The target is superoxide dismutase from Elasmobranchii (sharks and rays).

Target sequence: MEIKAVCVLKDQHDVYPYVHDLSDPISGVNGVVVFESQANGQVLIKGTFTGLTRGKHGLHVCTFGNLFNGYHSVGPHFNPRKRIHGGQQDNERHVGDLGNVEANEDGVAEFQIEDQLISLSGIESIIGRAMVIQAEEDDLGKGENEESLSTGNAITGLAWGVIGIADVTAN

Starting nanobody, numbered sequentially along the chain: QVQLQESGGGLVQAGGSLRLSCAASGNTSDIYRMGWYRQAPGKEREFVAGITDTIPRYADSVKGRFTISRDNAKNTVYLQMNSLKPEDTAVYYCAAFDTVEGKFYWGQGTQVTVSS

Co-folded model of the target and the binder:
């Protein structure tokens, strides 16, 4: 059975009572990322972001879909296999590491990825976890310091959302 | 907690070779990445080589001259340093990266001095 999922990412200040850092920048970033399971076992990922600065921005799946404190409550990059941070094409990466997306001069990024590590089913399913798109370019683990091997030195969230199950006919 | 013990440093003439080793002990269950960093006098600590399982990475300055390897059964990493140059003179630190905590553990360092 084909499974589809969708994540709508927004630059929302959470309206819930435990947001502790109201000084986070309001980015104006919005995005939609769609996931489709493929017959070959890969997941097709397609997305569009608007409101980004020109250039590369880190994108990843987080451990938790807990938005209680905005992107500050989503946990680290989803890493069930206990690997170091890397790029989407690297053999050594977190399961949640989707590399960078690149925005043009109008602040729009459009991308399509086929990924071998993420899954929409089973114990490593990304459904119900969060995504964050970040202000900084992800260094893909090449900096070889603690932040590089954990976050790619991309730590400022611009927009985030929870990955939900999608109706295969509506999207 | 992880403890790291380096050995194999010393004084060597340019063009010579040294082999460093580093044994990890303690709770190593989440240590998938080990490597070597170095710090020359007056400089920042810099990456030299790292290895996860059998896949190595090297700083550009040492590619082709240094080889990192790992014996997982002994929780030990080795750095074979060939064709040494005076600019390789530094304190070499073993590092182990806990991929769950996102934290390095460091050895005490071993001095490598390359004389011309």

All structures and binding effects here are computational predictions, and none comes from experimental measurement.

Round 1. How does p.Tyr32Arg/p.Phe97Leu, in the binder's CDR1 and CDR3, compare with the starting design, our first reference?

Result: It ranks far worse, with no reliable binding pose. In the reference, binder Tyr32 lies against target Lys82, and binder Phe97 covers target Ile84, Glu146 and Leu149. Arginine may be repelled by the lysine, while leucine offers less surface than a ring.

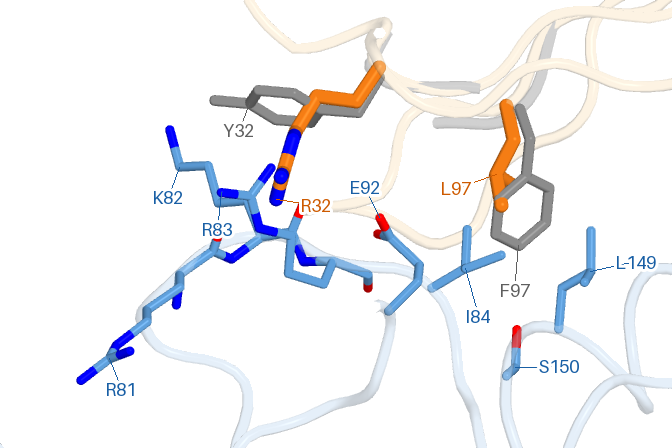
p.Tyr32Arg/p.Phe97Leu overlaid on the reference pose near target Lys82, Ile84 and Leu149, with old side chains gray, new ones orange and target residues blue. Here and below, any dashes link polar atoms that lie close in one sampled model; the text follows the consensus of the predictions, so the two can differ.

Round 2. What does p.Arg33Tyr/p.Thr54Leu/p.Ile55Leu do in CDR1 and CDR2?

Result: It ranks better and becomes the reference. Binder position 33 gives up a salt bridge to target Glu144 but keeps target Ile84 and adds Leu149, a nonpolar pair that plausibly suits a ring. Binder Leu54 newly reaches target Asn91 and Glu92, while Leu55 makes no steady contact. The binder's Tyr32 also leaves target Lys82 to hydrogen-bond with Arg83 and Glu92.

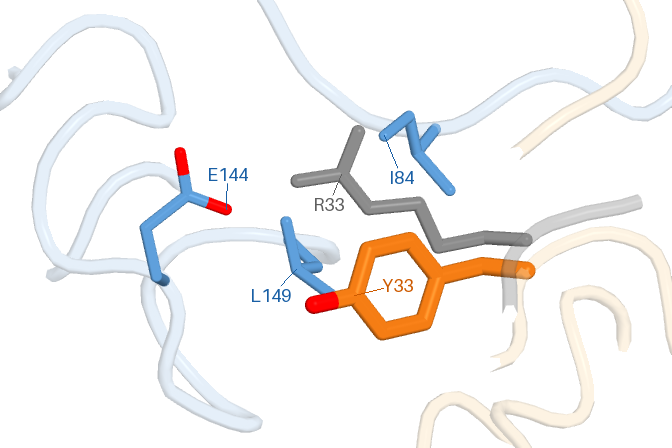
p.Arg33Tyr with target Ile84, Glu144 and Leu149.

Round 3. How does p.Tyr32Pro/p.Tyr33Phe/p.Arg57Asn fare in the same loops?

Result: The calculation strongly disfavors it and finds no dependable pose. Proline cannot supply binder Tyr32's hydrogen bonds, position 33 loses its hydroxyl, and neutral asparagine cannot replace binder Arg57's salt bridge to target Glu144. Any of these could matter.

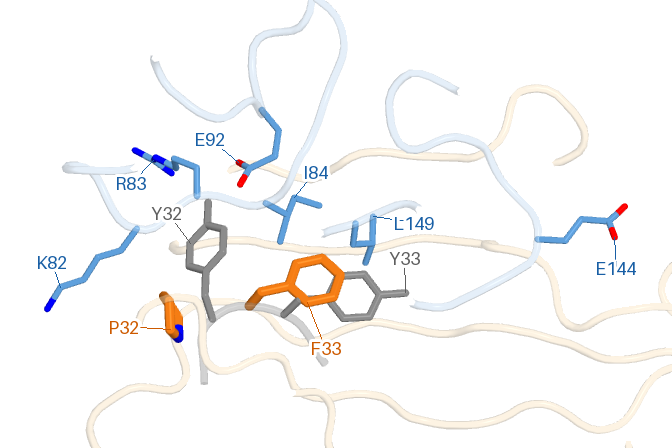
p.Tyr32Pro/p.Tyr33Phe with target Arg83, Ile84, Glu92 and Leu149.

Round 4. What follows from p.Pro56Thr/p.Phe97Tyr, in CDR2 and CDR3?

Result: Predicted affinity is much higher, and both mutations are kept. Binder Tyr97 stays on target Ile84 and Leu149 but leaves Glu146 and Ser150; position 56 has no steady contact before or after. Elsewhere, binder Leu55 reaches target Glu92 and binder Phe47 forms a backbone hydrogen bond with target Glu144, while binder Asp30 loses its salt bridge to target Lys82. These mixed shifts do not explain so large a gain.

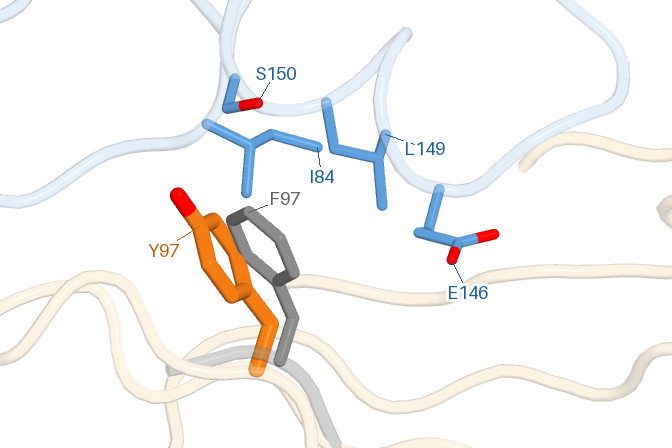
p.Phe97Tyr with target Ile84, Glu146, Leu149 and Ser150.

Round 5. What happens when CDR3 takes p.Tyr97Trp/p.Thr99Ala/p.Phe104Tyr?

Result: This variant ranks far worse and cannot be placed with confidence. Tryptophan may crowd target Ile84 and Leu149, and alanine lacks the hydroxyl with which binder Thr99 can bond to target Lys82's backbone. Binder Tyr104 also adds a polar group near target Glu146 and Leu149.

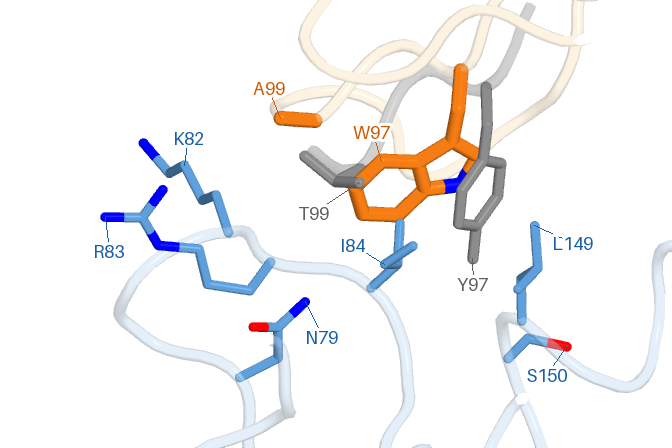
p.Tyr97Trp/p.Thr99Ala with target Lys82, Arg83, Ile84 and Leu149.

Round 6. And p.Thr99Val/p.Phe104Met, also in CDR3?

Result: The design is predicted to bind more tightly and becomes the reference. Binder Val99 still rests on target Lys82, though without threonine's hydrogen bond or Arg83 contact. Binder Met104 keeps target Glu146 and Leu149 and gains a backbone hydrogen bond to Glu146; its flexibility may help the loop settle. Binder Asp30 regains its salt bridge to target Lys82.

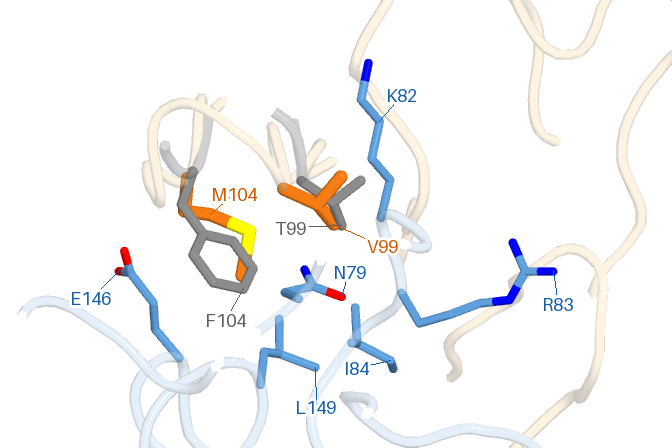
p.Thr99Val/p.Phe104Met with target Lys82, Arg83, Glu146 and Leu149.

Round 7. What is the effect of p.Thr52His/p.Val100Tyr, in CDR2 and CDR3?

Result: It is predicted to be very damaging, leaving no credible pose. In the reference, binder Thr52 sits against target Ile84 and hydrogen-bonds to Glu92, while binder Val100 touches target Lys82. Either compact side chain may occupy a space too tight for a ring.

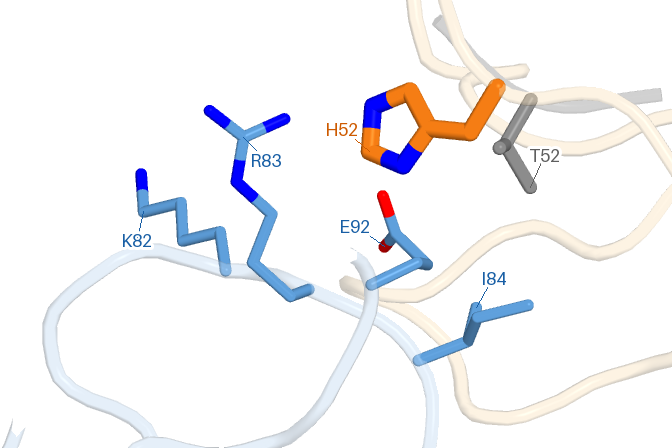
p.Thr52His with target Arg83, Ile84 and Glu92.

Round 8. Where does the CDR3 combination p.Tyr97Phe/p.Val99Pro/p.Met104Phe rank?

Result: It ranks worse. Binder Phe97 keeps target Ile84 and Leu149, and binder Pro99 touches target Lys82 and Arg83. However, the backbone hydrogen bond from binder position 104 to target Glu146 disappears, as does binder Asp30's salt bridge, so preserved packing may not be enough.

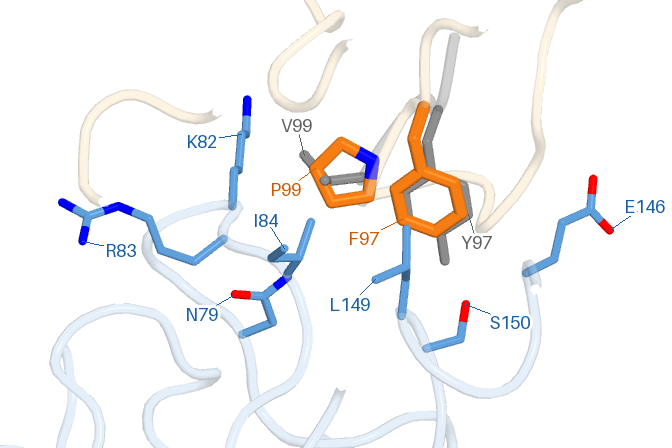
p.Tyr97Phe/p.Val99Pro with target Lys82, Arg83, Ile84 and Leu149.

Round 9. What does p.Leu55Arg/p.Met104Leu do in CDR2 and CDR3?

Result: Predicted affinity is lower. Binder Arg55 stays on target Glu92 and bonds to the backbone of target Gly141, but binder Arg57 loses that same bond, suggesting a mere exchange. Binder Leu104, shorter than methionine, loses target Leu149 and the backbone bond to Glu146.

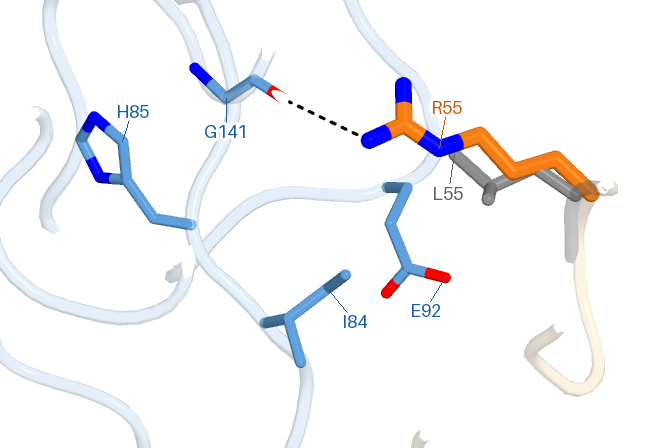
p.Leu55Arg with target Glu92 and Gly141.

Round 10. How does p.Tyr32His/p.Tyr33Ile/p.Tyr97Phe compare, across CDR1 and CDR3?

Result: It is heavily disfavored by the calculation, and its pose is uncertain. All three binder tyrosines contact target Ile84 in the reference. Histidine may fall short of the hydrogen bond to target Glu92, isoleucine removes a ring from target Leu149, and phenylalanine drops a hydroxyl.

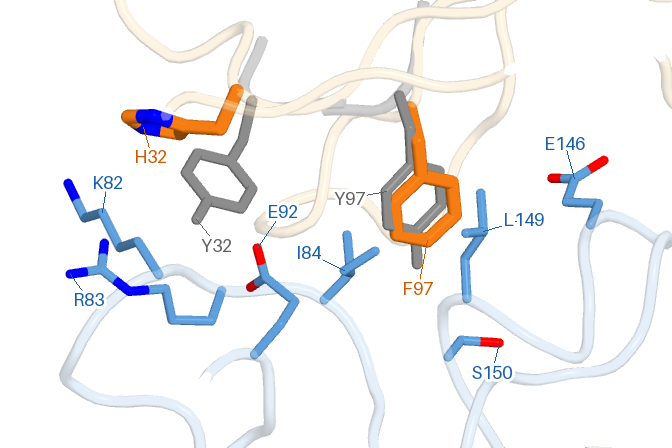
p.Tyr32His and p.Tyr97Phe overlaid on the reference pose near target Ile84, Glu92 and Leu149.

Round 11. What comes of p.Thr52Tyr/p.Leu54Thr/p.Lys103His, in CDR2 and CDR3?

Result: The variant ranks far worse, without a trustworthy pose. Binder Leu54 normally leans on target Glu92, and binder Lys103 only grazes target Glu146. As in round 7, a ring replaces binder Thr52, which suggests limited room there, though neither round tests it alone.

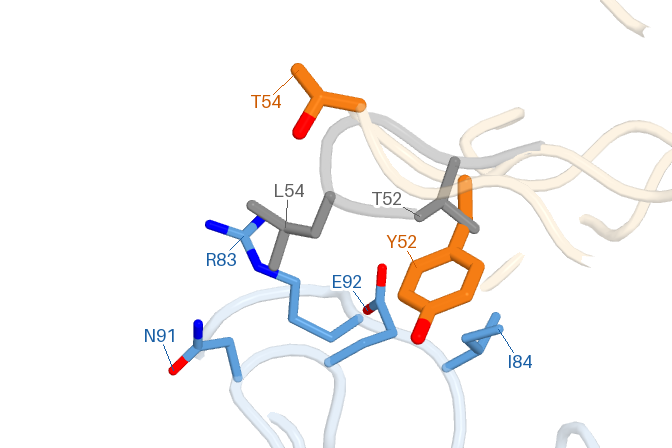
p.Thr52Tyr/p.Leu54Thr overlaid on the reference pose near target Ile84, Asn91 and Glu92.

Round 12. What about p.Leu54Trp/p.Tyr97Lys/p.Val100Leu, in those same loops?

Result: It is predicted to bind much more weakly, and no convincing complex forms. Lysine replaces a ring with a charged chain beside the target's nonpolar Ile84 and Leu149, a likely mismatch. Larger binder side chains at 54 and 100 may also crowd target Glu92 and Lys82, respectively.

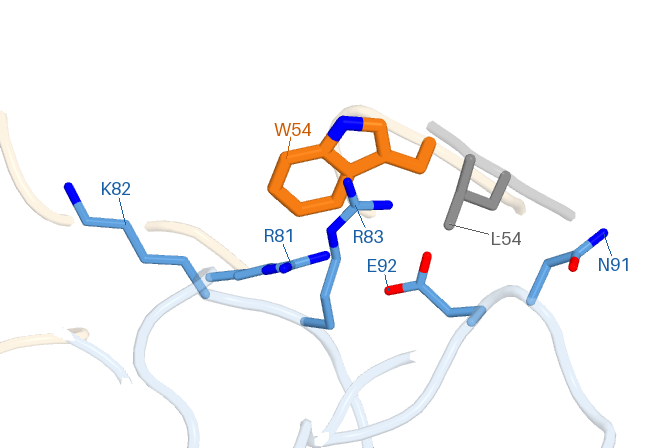
p.Leu54Trp with target Arg83, Asn91 and Glu92.

Round 13. How is p.Tyr33Phe/p.Arg57Thr, in CDR1 and CDR2, judged?

Result: Predicted affinity is far lower. Binder Phe33 preserves the contacts with target Ile84 and Leu149, but binder Thr57 loses arginine's hydrogen bonds to the backbone of target Gly141 and Lys142. Binder Met104's backbone bond goes too. Arginine's lost reach is the likelier cause, although the missing hydroxyl at 33 could contribute.

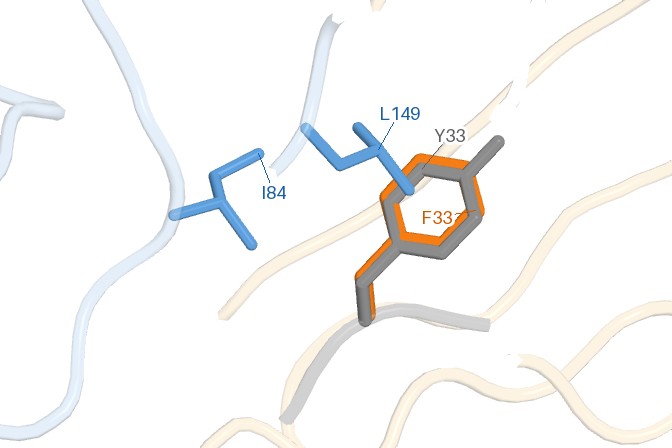
p.Tyr33Phe with target Ile84 and Leu149.

Round 14. What does p.Ser29Asp/p.Glu101Leu do in CDR1 and CDR3?

Result: The pair is predicted to be tolerated, ranking about the same, so the reference stays. Neither binder position steadily touches the target before or after, which probably explains why altering their charges matters little.

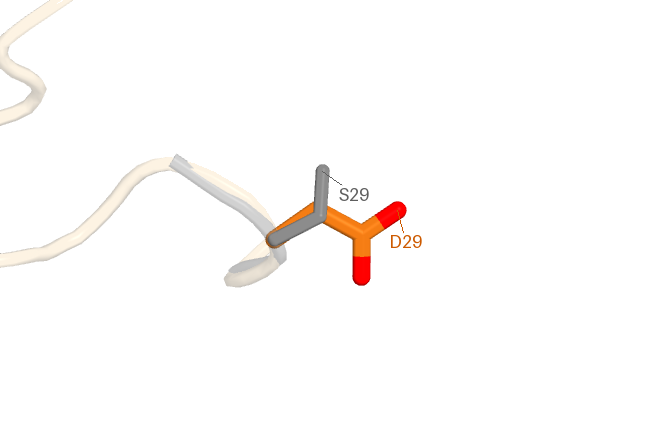
p.Ser29Asp, with no target residue near enough to draw.

Round 15. Where does p.Leu54Thr/p.Met104Phe, in CDR2 and CDR3, stand?

Result: The calculation disfavors it. Binder Thr54 trades packing on target Glu92 for a hydrogen bond, and binder Phe104 keeps its packing but loses the backbone bond to target Glu146. Binder Tyr97 slips off target Leu149 and binder Asp30 loses its salt bridge, losses that new framework contacts apparently do not offset.

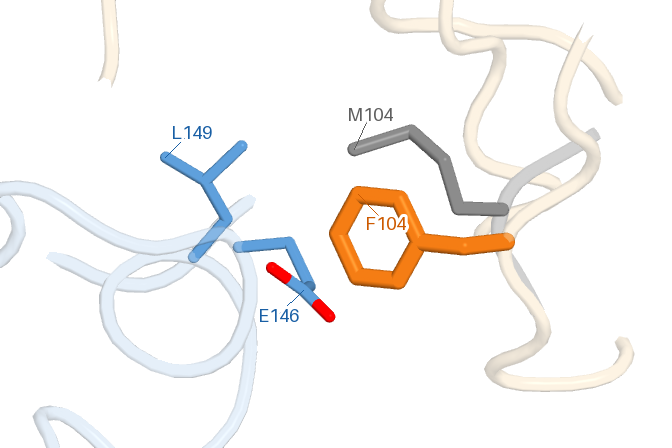
p.Met104Phe with target Glu146 and Leu149.

Round 16. How does p.Tyr97Phe/p.Val99Thr/p.Met104Phe fare in CDR3?

Result: It ranks far worse. Binder Phe97 adds target Glu146, binder Thr99 stays on target Lys82, and binder Phe104 retains the backbone bond, so that bond alone cannot secure a good rank. Binder Tyr32 loses target Ile84, and binder Val100 loses target Lys82. This variant differs from the round 4 design only at position 97 and falls further behind the reference, suggesting that tyrosine's hydroxyl helps, though the contacts do not show how.

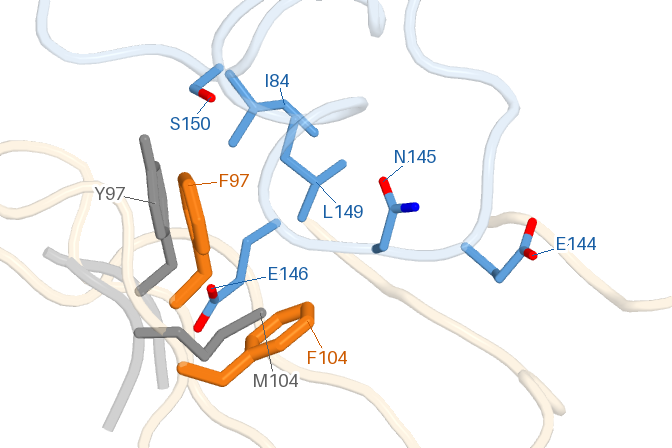
p.Tyr97Phe and p.Met104Phe with target Ile84, Glu146 and Leu149.

The best design is that of round 6, carrying p.Arg33Tyr/p.Thr54Leu/p.Ile55Leu/p.Pro56Thr/p.Phe97Tyr/p.Thr99Val/p.Phe104Met. It ranks far better than the start, with a confidently predicted interface.

Final sequence: QVQLQESGGGLVQAGGSLRLSCAASGNTSDIYYMGWYRQAPGKEREFVAGITDLLTRYADSVKGRFTISRDNAKNTVYLQMNSLKPEDTAVYYCAAYDVVEGKMYWGQGTQVTVSS

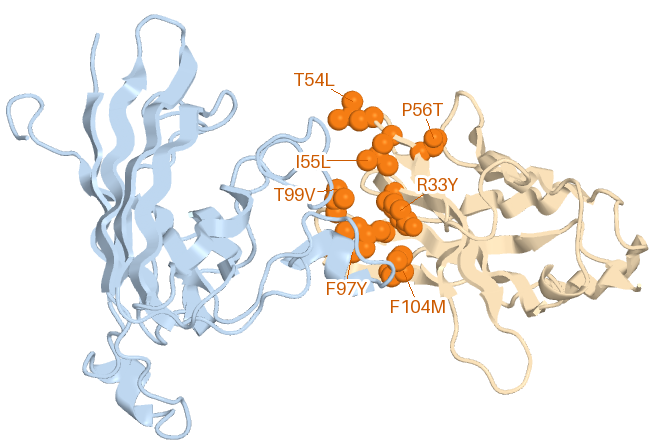
The whole final complex, with the target pale blue, the binder pale orange and side chains that differ from the start as orange spheres.

The predictions favor a binder that covers target Ile84 and Leu149 with tyrosines at 33 and 97, and places flexible Met104 against target Glu146 and Leu149. Around target Glu92, they favor hydrogen bonds from binder Tyr32 and compact Thr52, with leucines at 54 and 55 alongside. Target Lys82 is met by binder Asp30 and small nonpolar valines at 99 and 100, while binder Arg57 supplies a long hydrogen-bond donor for the backbone of target Gly141 and Lys142.

The calculations disfavor variants with rings at binder position 52, larger residues at 100, shorter ones at 57, or replacements for the three tyrosines. Because mutations were always combined, these preferences for individual positions remain inferences.